Target: a BlaI/MecI/CopY family transcriptional regulator from Candidatus Bathyarchaeota archaeon

Target sequence: MTLIFNPEKVGLSKVFKDYQAEAVKFVWEIGDRGTISREVWATVNERLVGKTISRASIINFLNAMVNEGVLDYNEETGKGGYHRVYRPKLDESSFKRHVAQVMVSSLMKDYPEETMEVIRSLQ

Starting binder: NPPETEEEEQGPYTREELKAAKIELASIIAKIESGNATDDDYEDYKNDTKFIAESEKYLRERGYL

In silico complex, binder last:
Amino acid sequence: MTLIFNPEKVGLSKVFKDYQAEAVKFVWEIGDRGTISREVWATVNERLVGKTISRASIINFLNAMVNEGVLDYNEETGKGGYHRVYRPKLDESSFKRHVAQVMVSSLMKDYPEETMEVIRSLQ
Amino acid sequence: NPPETEEEEQGPYTREELKAAKIELASIIAKIESGNATDDDYEDYKNDTKFIAESEKYLRERGYL
């Protein structure tokens, strides 16, 4: 998944829509116990102000975060077959570092000289 | 022999989730058609449509559809 960076936004909103931020925060709150998409979906819809989001939007986001290496999962048996139990692969601090690394690496690829000059000026 | 338990048939998609997504999509379409859809409803439309397509492909490839 490619992160979309919004420099004018604050905190997790730099890279997440409101429902995405609520989803990942809940998974971090649960920690290694893990959670399933139905619980994430229900919790996000309780916490969103004045709106709801579909279960499929939650599932797509959780699986995108697994592909990004932010979340991990295992499978457990339930009605209708297996389902994923999601848990943090990165904690919040490590996620913020991951975002910084993705953005800086992207700039280094296309603007290596300019990016290095900026980095040196910050030291 | 066919799979003996549901524990052997898995990956990221289930028939239960597919069924739920189709019901949700029908509700979203009704909001769009009545002029009551929000920006979030249009995002959900996009996500539910994608999820249904991926779920059907996955489940069909494994013989559950």

Every structure and every binding outcome below is a model's prediction, and none of it is an experimental finding.

### Trial 1: T14K/F51V

What happens when T14, in a binder loop, becomes a positively charged lysine, and F51, in the binder's helix 2, shrinks to valine?

Result: The mutant is expected to be a weaker binder, so the parent stays as it is. The model can't place either the parent or the mutant reliably on the target, so no contacts can be compared. F51V swaps an aromatic ring for a smaller greasy side chain, which may cost packing surface, but T14K changes too and the blame can't be assigned.

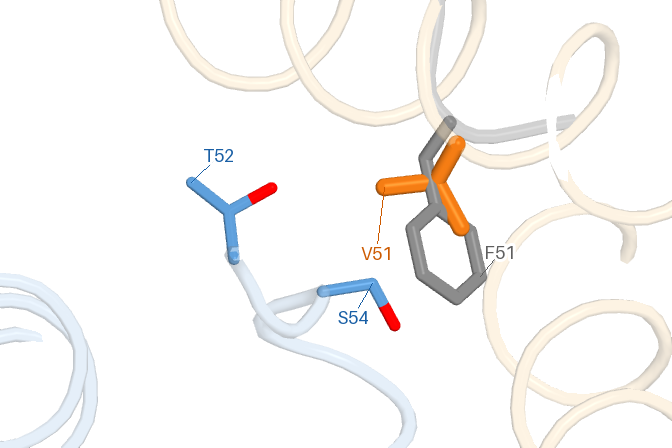
Close-up of F51V near target residues T52 and S54, with the old side chain gray, the new one orange and the target blue. These views use one predicted model apiece and draw its polar contacts as dashes; the text goes by what most predictions agree on, which may be fewer bonds.

### Trial 2: E6R/D40K

Two acidic residues turn basic: E6 in the loop before helix 1, and D40 in helix 2. Does the target welcome the extra positive charge?

Result: Computed binding goes down, and the parent is kept. Neither binder has a trustworthy position on the target, so the contacts can't say why. Reversing two charges at once might put like charges together, since the target carries many lysines and arginines, but that is only a guess from its sequence.

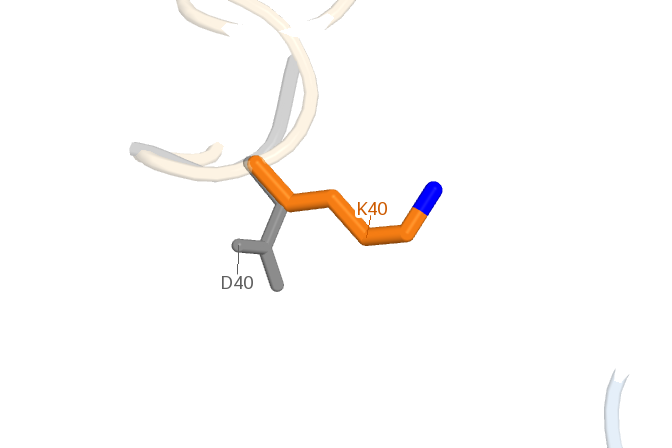
Close-up of D40K, with no target residue near enough to be drawn.

### Trial 3: E17D/E43F

E17, in helix 1, keeps its negative charge but loses some length. E43, in helix 2, trades its charge for an aromatic ring. Does either matter?

Result: Computed binding hardly moves, and the parent is retained. With both binders still lacking a dependable placement, the predicted structures offer no explanation. E17D is a mild change and E43F a drastic one, yet the pair comes out level.

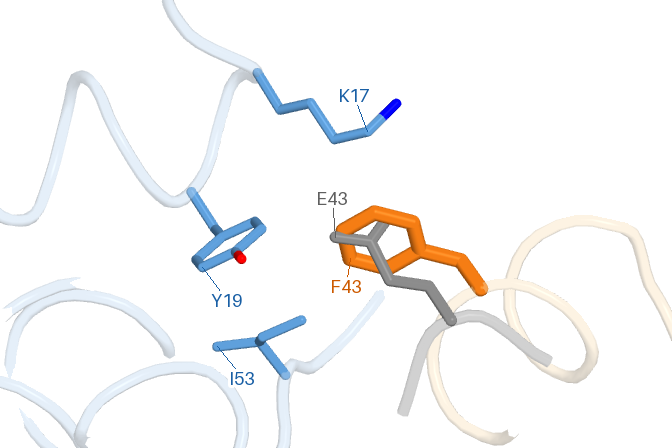
Close-up of E43F, with target residues K17, Y19 and I53.

### Trial 4: E8W/D44Y

Can large aromatic side chains help, one at E8 in the loop and one at D44 in helix 2?

Result: The mutant is predicted to bind about as well as the parent, which is not replaced. Here too the model settles on no clear arrangement before or after the mutations, so what the new rings touch is unknown. Added aromatic surface alone brings no predicted gain.

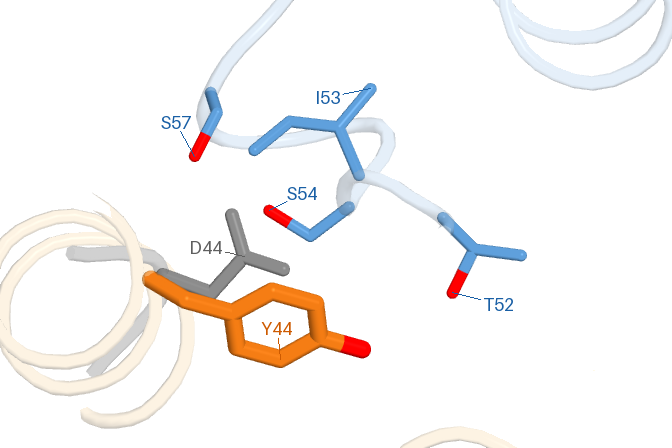
Close-up of D44Y, with target residues T52, I53, S54 and S57.

### Trial 5: G11A/E17K

Glycine 11, in the loop, gains a methyl group, and E17, in helix 1, flips from negative to positive. What does that do?

Result: The mutant is expected to be a weaker binder, and the parent carries on. Contacts can't be read reliably for either one. A lysine at 17 could be unwelcome beside a basic patch of the target, though G11A may share the responsibility.

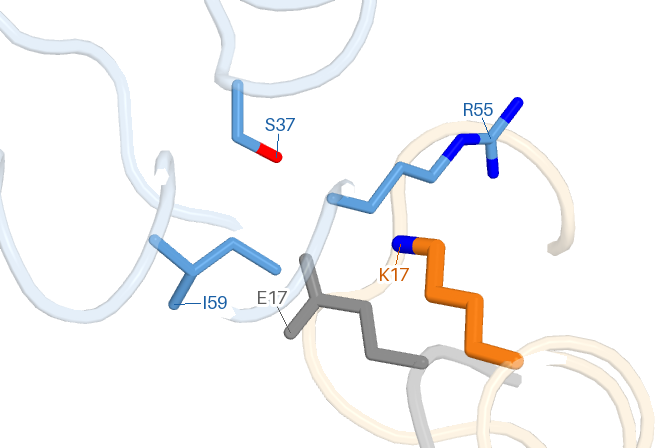
Close-up of E17K, with target residues S37, R55 and I59.

### Trial 6: E7Q/E17L

Now two negative charges disappear: E7 in the loop becomes neutral glutamine, and E17 in helix 1 becomes greasy leucine. Is the charge missed?

Result: There is no real change in computed binding, and the parent remains. The poses are still too uncertain to interpret. Taken together, the two losses of charge look tolerable in this background.

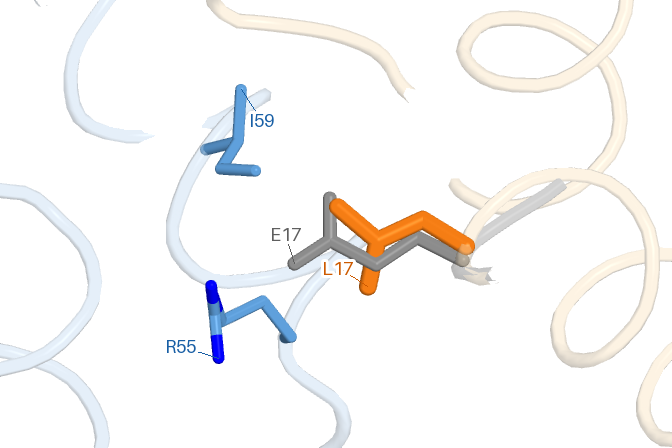
Close-up of E17L, with target residues R55 and I59.

### Trial 7: N47H/F51T

Both mutations sit in helix 2. N47 becomes a bulkier histidine, and F51 becomes small, polar threonine. Can the helix absorb them?

Result: Computed binding goes down, so the parent stands. No firm contacts exist for comparison. Losing the aromatic ring at 51 could again be part of the cost, but N47H is not tested separately.

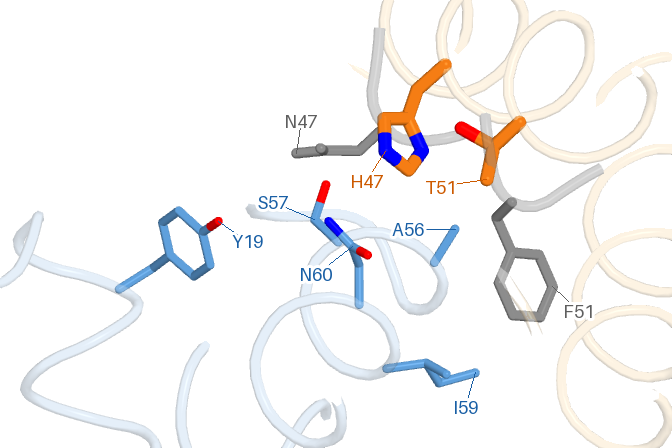
Close-up of N47H and F51T, with target residues Y19, A56, S57, I59 and N60.

### Trial 8: A20D/D40H

A20, in helix 1, gains a negative charge. D40, in helix 2, gives one up for a polar aromatic ring. What do the two do together?

Result: The mutant is expected to be a much stronger binder, and it becomes the new parent. It also has a clear predicted pose, which the old parent lacked. The binder's D20 forms a salt bridge with the target's R55. H40 hydrogen-bonds to D18 and to the backbone of T52, and packs against L48, K51 and I53. Opposite charges at 20 and a ring that can also hydrogen-bond at 40 plausibly explain the gain, though the share of each is unknown.

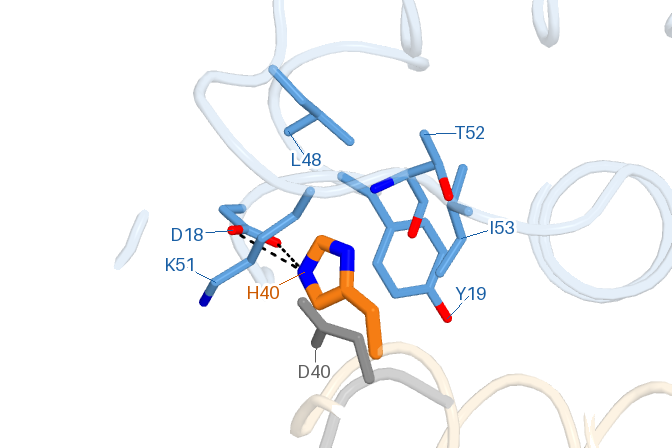
Close-up of D40H, with target residues D18, Y19, L48, K51, T52 and I53.

### Trial 9: E7K/H40Y

Does tyrosine, another polar aromatic, serve as well as histidine at 40 in helix 2, with loop residue E7 changed to lysine alongside?

Result: Computed binding is about level with the parent, which keeps its place. The binder's Y40 still hydrogen-bonds to D18, now to its backbone as well, and packs on D18, Y19, K51 and I53. It gives up H40's hydrogen bond to the backbone of T52 and its packing on L48. Position 7 makes no steady contact either way. The binder also shifts: E17 and D20 gain salt bridges with the target's R38, while D39 loses one with K51 and E43 loses its packing on K17. These gains and losses may roughly cancel.

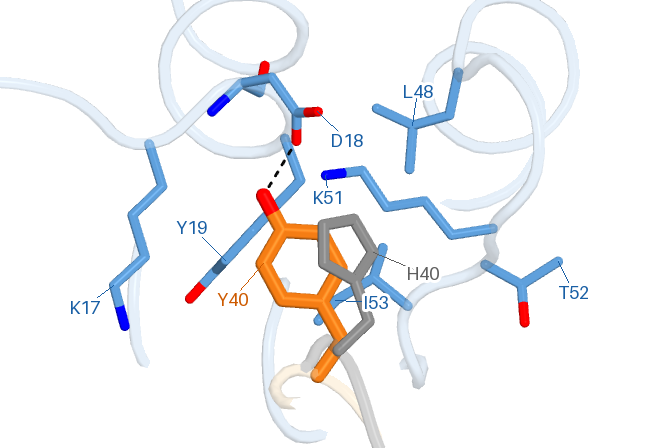
Close-up of H40Y, with target residues K17, D18, Y19, L48, K51, T52 and I53.

### Trial 10: E9L/L18Y

A loop glutamate, E9, becomes greasy, and L18 in helix 1 becomes a tyrosine. Do these matter?

Result: The mutant is predicted to bind far more strongly, and it becomes the parent. The mutated residues themselves explain little: E9 only grazes the target's Y82, L9 only grazes E75, and position 18 has no steady contact before or after. The differences lie elsewhere in the binder. E17 now packs on I59, D20 adds a salt bridge with R38, and N47 hydrogen-bonds to Y19, while D39 loses its salt bridge with K51. A better overall fit may be the cause, but how the mutations would produce it is unclear.

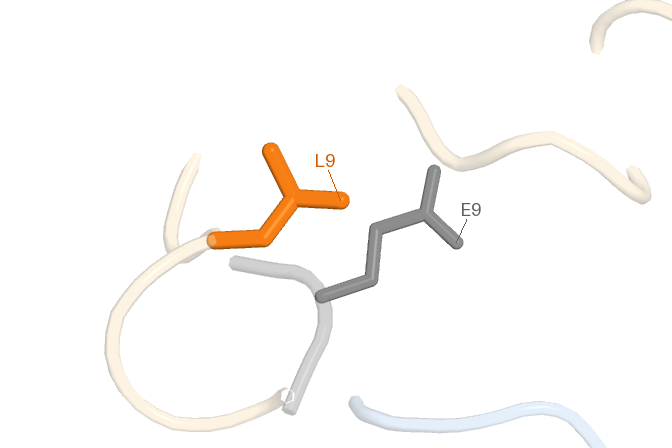
Close-up of E9L, with no target residue near enough to be drawn.

### Trial 11: Q10N/N47Q

Glutamine and asparagine differ by a single carbon in length. What if they trade places, at Q10 in the loop and N47 in helix 2?

Result: Computed binding goes down sharply, and the parent is kept. In the parent, Q10 packs on the target's E75. N47 hydrogen-bonds to Y19 and S57, packs on S57, and makes a backbone hydrogen bond to N60. The mutant has no dependable pose, so none of these can be confirmed. The longer side chain at 47 may not fit where asparagine did, but Q10N could contribute.

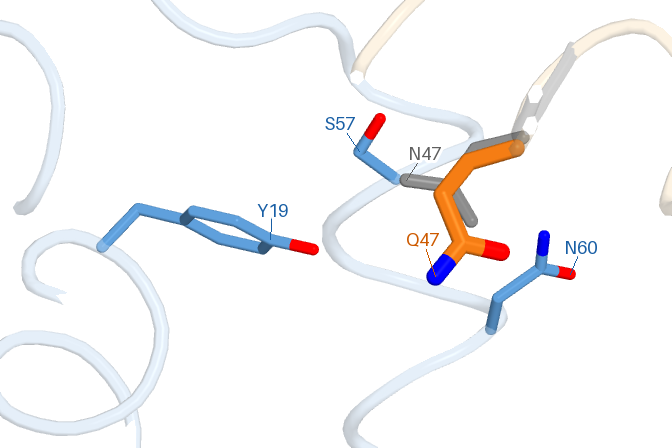
Close-up of N47Q laid onto the earlier pose, with target residues Y19, S57 and N60.

### Trial 12: E43M/F51Y

In helix 2, E43 loses its charge to methionine and F51 gains a hydroxyl. Is either change small enough to pass?

Result: The mutant is expected to be a much weaker binder, and the parent holds. The parent's E43 makes a salt bridge with the target's K17, hydrogen-bonds to Y19 and packs on both. Its F51 packs on A56, I59 and N60. The model no longer places the mutant with confidence. Methionine cannot pair with a lysine's charge, which probably hurts, though the part played by F51Y is unresolved.

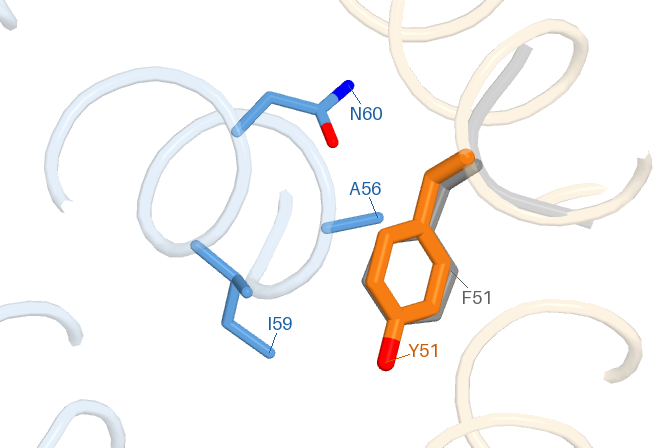
Close-up of F51Y laid onto the earlier pose, with target residues A56, I59 and N60.

### Trial 13: E7A/D44A

Two acidic side chains are cut back to alanine, E7 in the loop and D44 in helix 2. How much do they contribute?

Result: Computed binding goes down by a large margin, and the parent stays. E7 merely brushes the target's Y82. D44 does far more: it hydrogen-bonds to S54, including its backbone, and to S57, and it packs on I53 and S54. Alanine has no side-chain group to make those hydrogen bonds, so D44A is the likelier culprit. The mutant's own pose is too uncertain to check.

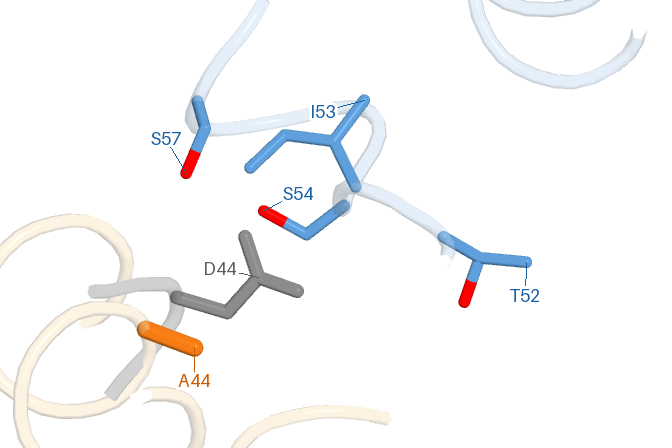
Close-up of D44A, with target residues T52, I53, S54 and S57.

### Trial 14: E17L/E24D

Both mutations are in helix 1. E17 becomes leucine, and E24 keeps its charge on a shorter side chain. Does the length matter?

Result: The mutant is expected to be a weaker binder, and the parent is not replaced. L17 packs on the target's I59 just as E17 does. E24 packs on S54 and R55 and hydrogen-bonds to the backbone of R55 and A56, whereas D24 makes only slight contact with S54. Elsewhere, D20 loses its salt bridges with R38 and R55, and G11 its backbone hydrogen bond to E75; N47 gains a hydrogen bond to N60. Aspartate's shorter reach is a likely part of the loss.

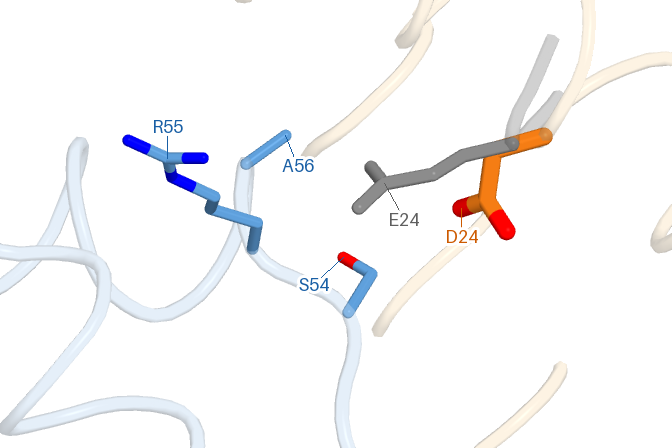
Close-up of E24D, with target residues S54, R55 and A56.

### Trial 15: E16F/H40F

E16, in helix 1, and H40, in helix 2, both become phenylalanine. Can greasy rings replace polar groups?

Result: Computed binding goes down steeply, and the parent remains. E16 has salt bridges with the target's R38 and R55, while F16 has no steady contact. F40 packs on Y19, L48, K51, T52 and I53, more residues than H40 does, but loses the hydrogen bonds to D18 and the T52 backbone. D39 regains a salt bridge with K51, and K46 no longer sits close to the like-charged K17. Phenylalanine's lack of polar groups at both sites fits the drop.

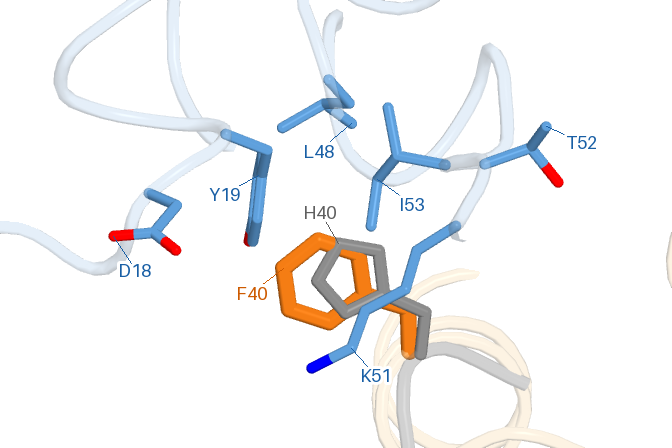
Close-up of H40F beside E16F, with target residues D18, Y19, L48, K51, T52 and I53.

### Trial 16: E17P/H40F

H40F appears again, this time with a proline replacing E17 in helix 1. How does this pairing fare?

Result: The mutant is predicted to bind much more weakly, and the parent is unchanged. P17 has only light contact with the target's R55 and I59, where E17 packs on I59. F40 packs on K51 and I53 but again lacks the hydrogen bonds to D18 and T52. E6 also loses its packing on Y82, and E24 its contacts with R55. Proline tends to disrupt helices, which may add to the harm.

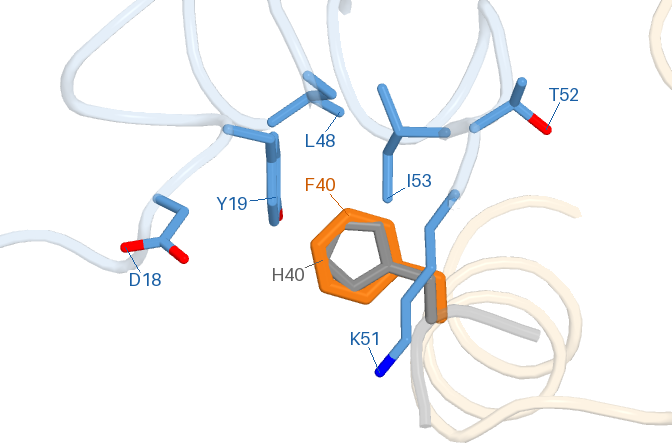
Close-up of H40F beside E17P, with target residues D18, Y19, L48, K51, T52 and I53.

### The best design

The overall best is the parent from E9L/L18Y, which also carries A20D/D40H. It is predicted to bind far more strongly than the starting binder.

Final binder: NPPETEEELQGPYTREEYKDAKIELASIIAKIESGNATDHDYEDYKNDTKFIAESEKYLRERGYL

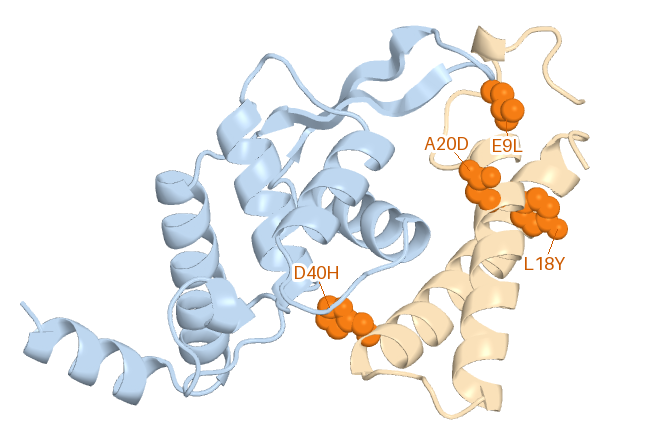
The whole final complex, target pale blue and binder pale orange, with the side chains that differ from the start as orange spheres.

### What this target wants from a binder

The predictions favor acidic side chains on helix 1 facing the target's R38 and R55. E16 and D20 fill that role, and E24 needs its full length to reach the backbone near R55. Position 17 seems more forgiving: it packs on I59 as glutamate or leucine, while the mutants with lysine or proline there fare worse.

On helix 2, position 40 favors an aromatic ring that can also hydrogen-bond. Histidine and tyrosine come out level, while both mutants with phenylalanine fall far behind. E43 suits the target's K17, D44 suits S54 and S57, and N47 suits Y19 and S57. F51 offers a greasy ring to A56 and I59, and every mutant that changes it is predicted to be weaker.

What to avoid, then, is removing these charges and polar groups, or adding positive charge near K17, R38 and R55. Much of this stays tentative, because the mutations always came in pairs and the earliest mutants had no reliable pose. The benefit of E9L/L18Y, in particular, has no clear explanation in the contacts.